# Sequence changes in a nanobody directed at an I42 family protease inhibitor

The target was a protein of the protease inhibitor I42 family, or possibly one domain of it. The site lay across several strands and their adjoining loops, where aromatic and aliphatic side chains were interspersed with charged ones.

Target sequence: MEKGICLVDHFVNKMTLGGELGWFVRDYNPSTGYQWRYLPDDSGRFDLVEEITLHPSTDAVGVPGFRIWKFKANRECKGSLIFELYPPGRQEPVQRLRVEIEVEK

Starting nanobody (VHH) sequence: QVQLVESGGGLVRPGGSLRLSCAASGSDTPFLFSGWYRQAPGKQRELVARIFLNGVTEYADSVKGRFTISRDNAKNAVYLQMNSLKPEDTAVYYCNALGASGHGELYWGQGTQVTVSS

In silico complex, binder last:
């Protein structure tokens, strides 16, 4: 069974090189159309392994869904993941999150 | 299968306290996070508090300083201590949890009513 650790945006997260995947989770509200997007960089420090959307039940009024990004650390480093929140149909974000990670051997 | 069962809701006067409990049963533990959401009639279900596997906690701004989430791993249970309750805290409170197997599985409880009224 594959296990992971949760990454959070107000905490310096710890990962181990060759260790468990880091999972970053955001609530999403299907009624608003706002979307979180991961902004990859070309540093090679982290790979996005999987991006998943967990939709709320069709019977559930006002219930959030969840977006999950799973990351692999590729080298010992101090780095960060960048996420931006986009309003529906627009090209400019309204919010930016920095997820800080220390990767140890 | 995983089941989440909430308890501890009820009627309380403003300024009072309640403690909610969420017991998990089934085979899919530990969770990456467990937490509490709430939903008032006609409103979106909103995050109240969450505790991650590593012990980090997260709170909605409206409850910081009044509510405390905690976890008992031996009992596979999560608790929400609610102090200094206000009428605005009236809602159905739902436990949820994210399982770490596969691509992630999200579980919800059935909810427990909290009513803060004079």

Residues were numbered sequentially along each chain, without an antibody numbering scheme. All structures and effects on binding described here came from computational prediction, and none was measured in a laboratory. A script chose the changes, and each variant was compared with its parent sequence, the best design up to that point.

## N96K

Binder Asn96, in CDR3, only grazed target Phe66. Its change to lysine was predicted to be a large regression from the parent sequence. No reliable complex was obtained, possibly because a long, charged side chain could not be accommodated beside the aromatic ring.

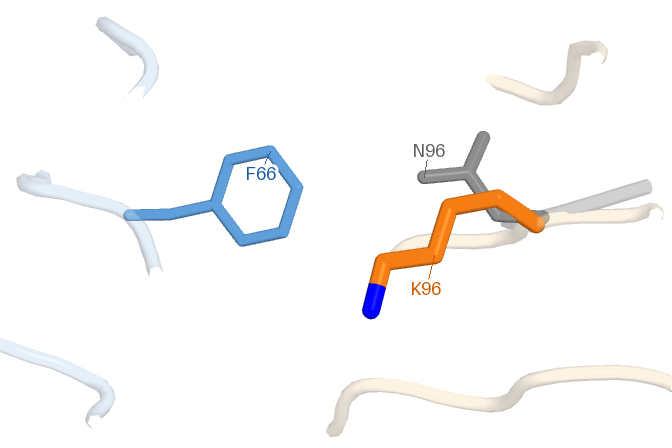
N96K near target Phe66, with the old side chain gray, the new one orange and the target residue blue. These views use one predicted model apiece and draw its polar contacts as dashes; a bond that most other predictions lack is treated as absent in the text.

## G104A

Alanine replaced Gly104 in CDR3, which lightly contacted target Trp23 and Leu54. Relative to the parent sequence, the change was predicted to be neutral for binding, and it was not kept. Ala104 rested against both residues, but binder His103 lost its packing with target Ile52, so gain and loss may have cancelled.

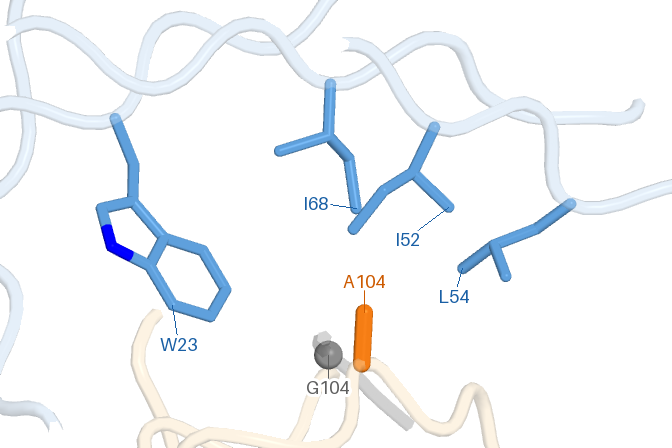
G104A with target Trp23, Ile52, Leu54 and Ile68.

## G104S

The same glycine, near target Trp23 and Leu54, was next changed to serine. The binder's modelled grip loosened. Ser104 only brushed target Leu54, and binder Glu58 lost contact with target His10. A hydroxyl group may have been poorly suited to these nonpolar surroundings.

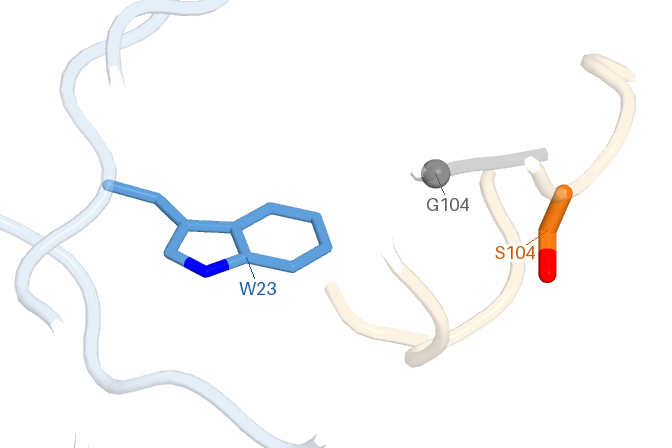
G104S beside target Trp23.

## V56L

Val56, in CDR2, lay against target Phe11. The binder bearing leucine here underperformed the parent sequence in the prediction. Leu56 still met Phe11, so the contacts did not explain the decline.

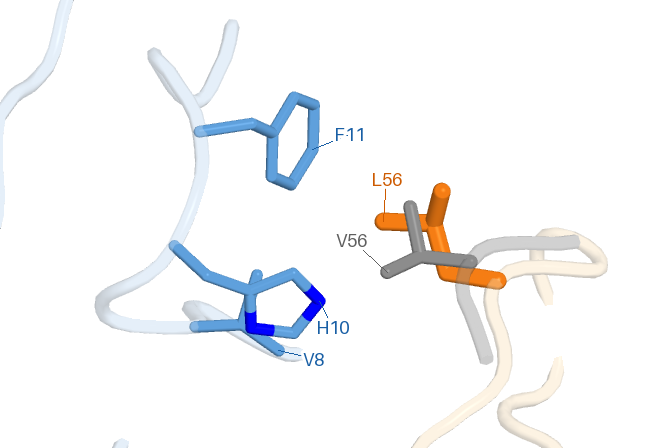
V56L with target Val8, His10 and Phe11.

## G104P

Proline was substituted for binder Gly104, at the fringe of target Trp23 and Leu54. Affinity was expected to hold roughly steady, and the parent sequence was retained. Pro104 contacted target Trp23, Ile52 and Ile68, while binder Gly102 lost its backbone hydrogen bond to target Lys70. As with alanine, added packing seemed to be offset elsewhere in the loop.

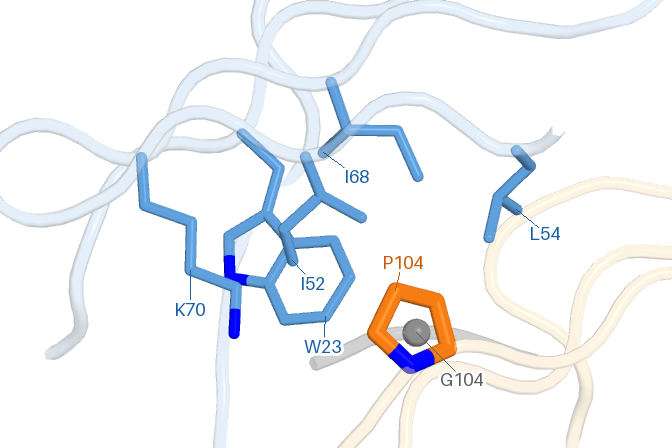
G104P among target Trp23, Ile52, Leu54, Ile68 and Lys70.

## R50H

Arg50, in CDR2, formed a salt bridge with target Asp27. With histidine in its place, the variant ranked far below the parent sequence in predicted binding. It could not be placed on the target with confidence. Histidine is shorter than arginine and mostly uncharged at neutral pH, so it probably could not maintain the ion pair.

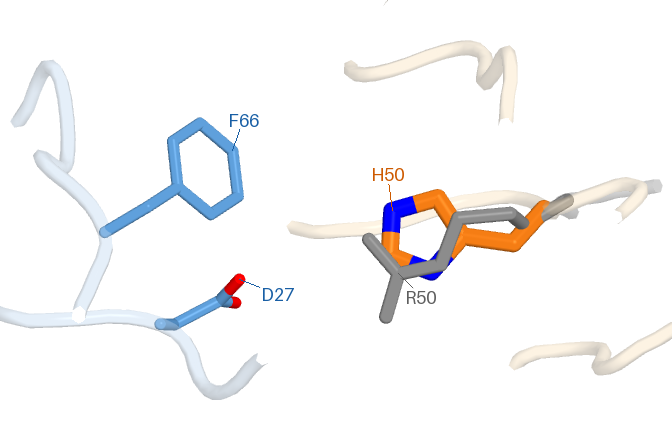
R50H with target Asp27 and Phe66.

## F52L, V56I and L106K

This variant combined F52L and V56I in CDR2 with L106K in CDR3. Binder Phe52 had contacted target Cys6 and Val8, Val56 had met target Phe11, and Leu106 had lain against target Phe66. The combination was a predicted improvement and became the parent sequence.

Lys106 kept the Phe66 contact, reached target Leu54 and formed a hydrogen bond to the backbone of target His55. Lysine can play both roles because its hydrocarbon stem ends in an amino group. Leu52 retained only target Cys6, and Ile56 stayed on Phe11. Elsewhere, binder Leu98 gained target Val25, binder Thr57 lost a backbone hydrogen bond to target His10, and binder Glu58 no longer lay close to the like charge of target Asp9. This variant alone could not show which change was responsible.

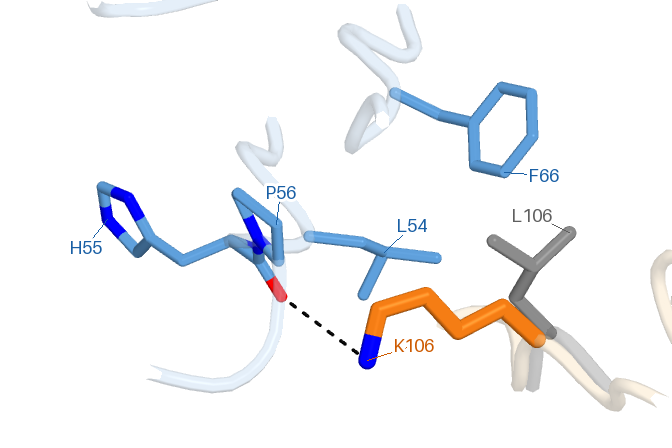
L106K with target Leu54, His55, Pro56 and Phe66.

## G102Y

Tyrosine replaced Gly102 in CDR3, which made a backbone hydrogen bond to target Lys70. The change was computed to be detrimental to binding. Tyr102 preserved that bond and added packing against target Glu2, so the contacts offered no clear cause. The loop may have depended on the flexibility of glycine.

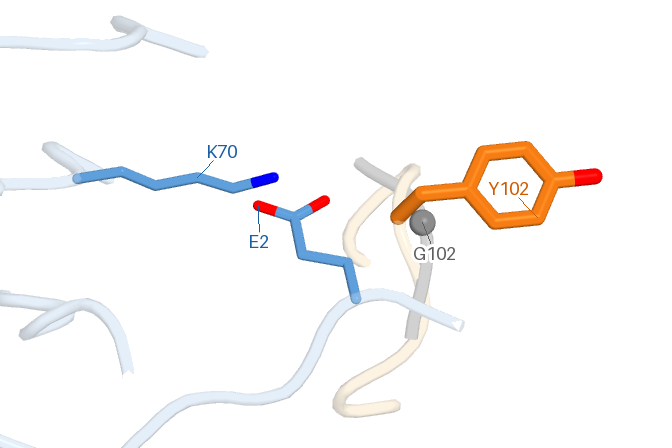
G102Y with target Glu2 and Lys70.

## R50N, L98F and G102T

The binder was altered by R50N, L98F and G102T together. Arg50 had paired with target Asp27, Leu98 in CDR3 had contacted target Val25 and Ile68, and Gly102 had bonded to target Lys70. The predicted grip was greatly loosened, and no dependable binding arrangement emerged. Loss of the salt bridge was a plausible cause, given R50H, although the other changes may have contributed.

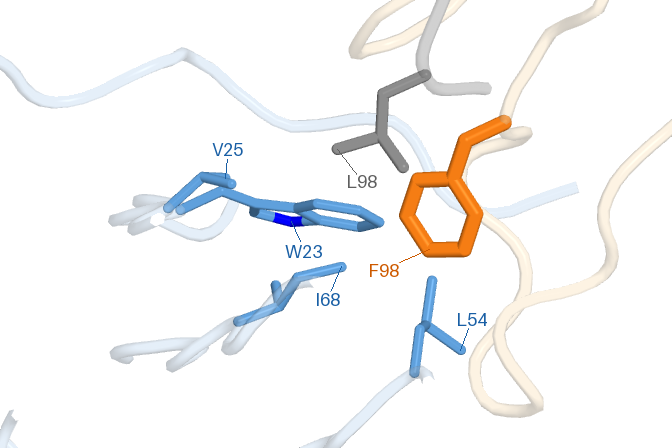
L98F among target Trp23, Val25, Leu54 and Ile68.

## L32R, N54A and I56M

L32R in CDR1 was accompanied by N54A and I56M in CDR2. Binder Leu32 had sat against target Ile5, Cys6 and Trp23, Asn54 had lacked a consistent partner, and Ile56 had touched target Phe11. In the model, this binder fell far short of the parent sequence, and its position on the target was uncertain. Arginine may have disrupted a hydrophobic patch, but its effect was not isolated.

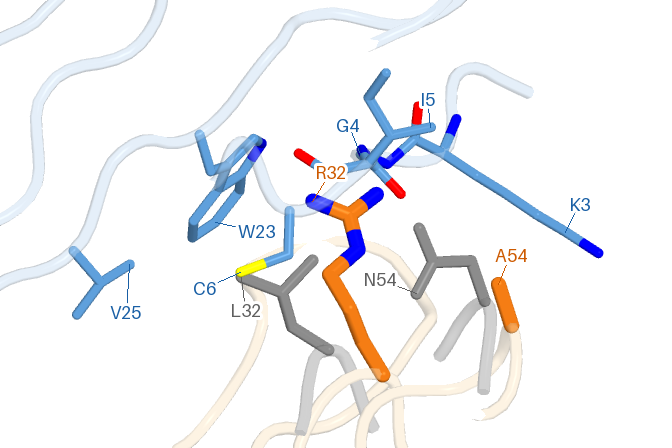
L32R and N54A, superimposed on the parent's pose, with target Lys3, Gly4, Ile5, Cys6, Trp23 and Val25.

## K106L

Binder Lys106, which contacted target Leu54 and Phe66 and bonded to the His55 backbone, was returned to leucine. Affinity was predicted to fall. Leu106 touched only Phe66, and binder Leu98 lost target Val25. This reversal isolated a contribution from the lysine, probably arising from its longer reach and its hydrogen bond, and Lys106 was kept.

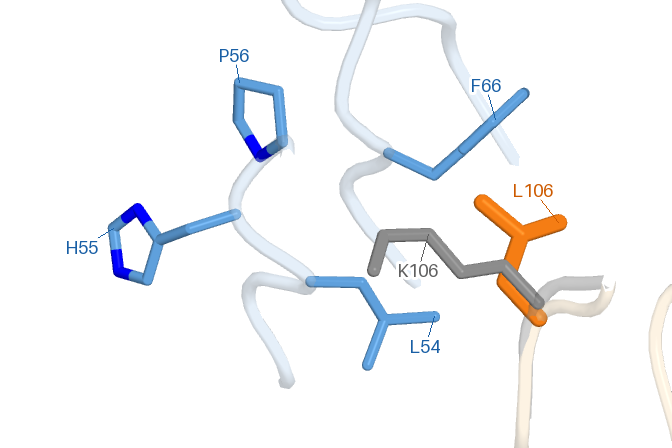
K106L with target Leu54, His55, Pro56 and Phe66.

## L32V

Binder Leu32, lying against target Ile5, Cys6 and Trp23, was shortened to valine. The variant was predicted to rank far below the parent sequence, and it yielded no trustworthy complex. Since valine is also nonpolar, the result suggested that this position required the length or shape of leucine as well as its hydrophobicity.

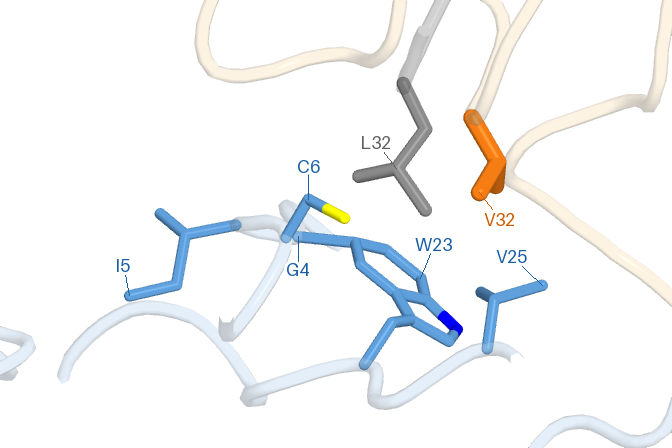
L32V with target Gly4, Ile5, Cys6, Trp23 and Val25.

## L32E, E58F and G104S

L32E, E58F and G104S placed a change in each CDR. Leu32 had contacted target Ile5, Cys6 and Trp23, Glu58 had rested on target His10, and Gly104 had skimmed target Trp23, Leu54 and Lys70. The computed result was a large regression, with no well-defined pose. A charge at position 32 was again a plausible cause, but G104S had been unfavorable in the starting design and E58F was never tested alone.

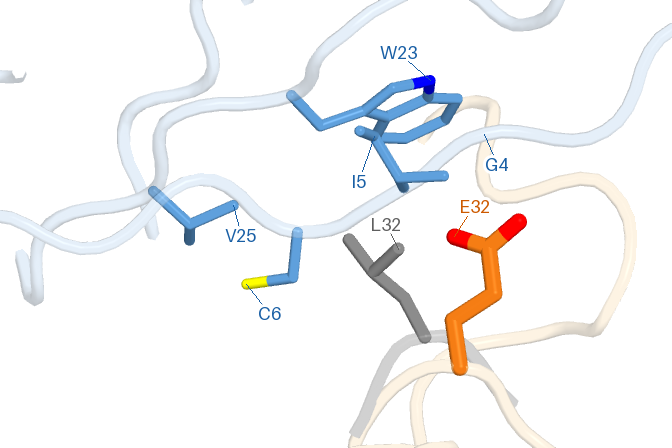
L32E, superimposed on the parent's pose, with target Gly4, Ile5, Cys6, Trp23 and Val25.

## I56V, L98M and H103Y

I56V was combined with the CDR3 changes L98M and H103Y. Ile56 had met target Phe11, and Leu98 had contacted target Val25 and Ile68. His103 had lain against target Glu50 and Ile52, forming a hydrogen bond to the glutamate. Together the changes were predicted to be strongly detrimental, and the interface could not be modelled reliably. Because valine had been accommodated at position 56 in the starting design, disturbance of CDR3 seemed the likelier explanation.

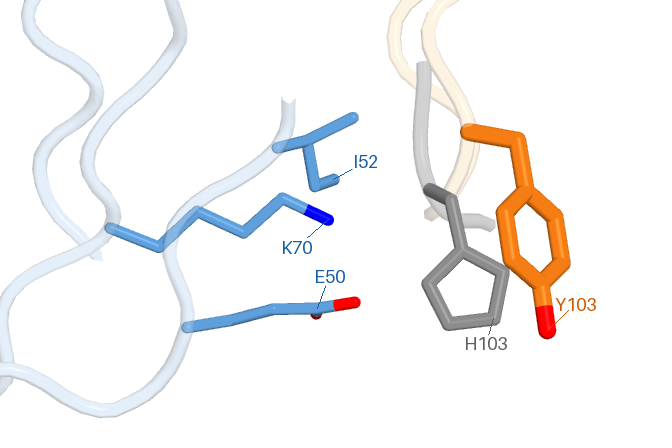
H103Y with target Glu50, Ile52 and Lys70.

## A100F

Ala100 in CDR3, which scarcely reached target Trp23, was changed to phenylalanine. The modelled grip tightened, and the variant became the parent sequence. Phe100 packed against target Lys3, Gly4 and Trp23, although binder Phe33 lost contact with target Phe66. The ring probably covered surface that a methyl group had left exposed.

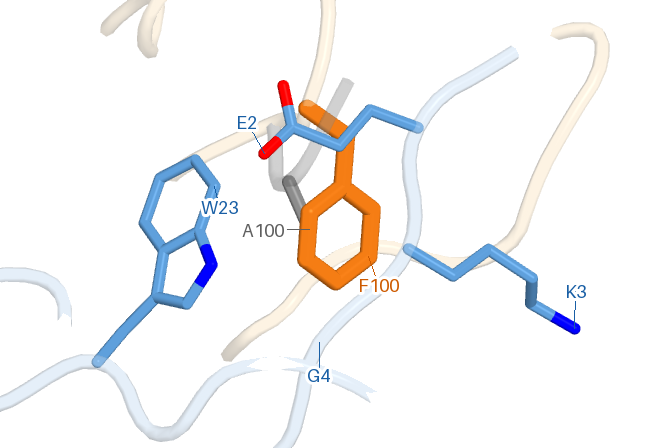
A100F with target Glu2, Lys3, Gly4 and Trp23.

## L52Y

Leu52, in CDR2, contacted only target Cys6. The binder bearing tyrosine here was predicted to outperform the parent sequence, and the change was kept. Tyr52 spanned target Cys6 and Val8, as the original phenylalanine had, suggesting that an aromatic ring fitted this surface better than leucine.

Shifts elsewhere may also have helped. Binder Leu32 exchanged target Ile5 for Val25, binder Phe33 regained target Phe66, and binder Glu58 left target His10 and formed a salt bridge with target Arg26.

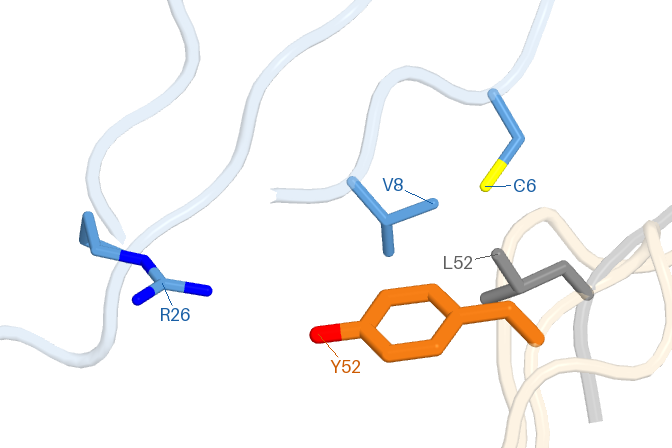
L52Y with target Cys6, Val8 and Arg26.

## F52Y, V56I, A100F and L106K together

The best design overall differed from the start by F52Y, V56I, A100F and L106K. It ranked far above the starting nanobody in predicted binding, and its interface was modelled with confidence.

Final sequence: QVQLVESGGGLVRPGGSLRLSCAASGSDTPFLFSGWYRQAPGKQRELVARIYLNGITEYADSVKGRFTISRDNAKNAVYLQMNSLKPEDTAVYYCNALGFSGHGEKYWGQGTQVTVSS

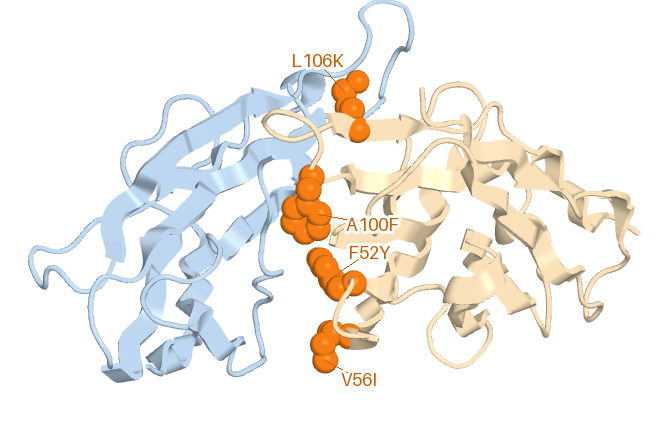
The whole complex, with the target pale blue, the binder pale orange and the side chains that differ from the start as orange spheres.

In this model, the unchanged framework formed much of the interface. Binder Gln39 and Arg45 bonded to the backbone of target Val61 and Gly62, respectively, while binder Gln44 bonded to target Asn29 and Ser31. Binder Tyr37 and Trp108 covered target Pro64 and Phe66, with Tyr37 also bonding to target Asp27.

Within the CDRs, the predictions favored leucine at binder position 32 against target Cys6, Trp23 and Val25, and arginine at 50 opposite target Asp27. They also favored tyrosine at 52 over target Cys6 and Val8, phenylalanine at 100 beside target Trp23, and lysine at 106 reaching the backbone of target His55. Binder Ile56 and Leu98 supplied nonpolar packing and His103 a hydrogen bond to target Glu50, although their individual benefits were not established.

The predictions argued most strongly against shortening binder Leu32 to valine, replacing Arg50 with histidine or placing lysine at 96. Charged residues at 32 also fared poorly, though only tested in combinations, and leucine at 56, tyrosine at 102 and serine at 104 were each disfavored. Overall, the predictions favored extending the binder's packing while preserving its central salt bridge, but added contacts alone did not guarantee a gain.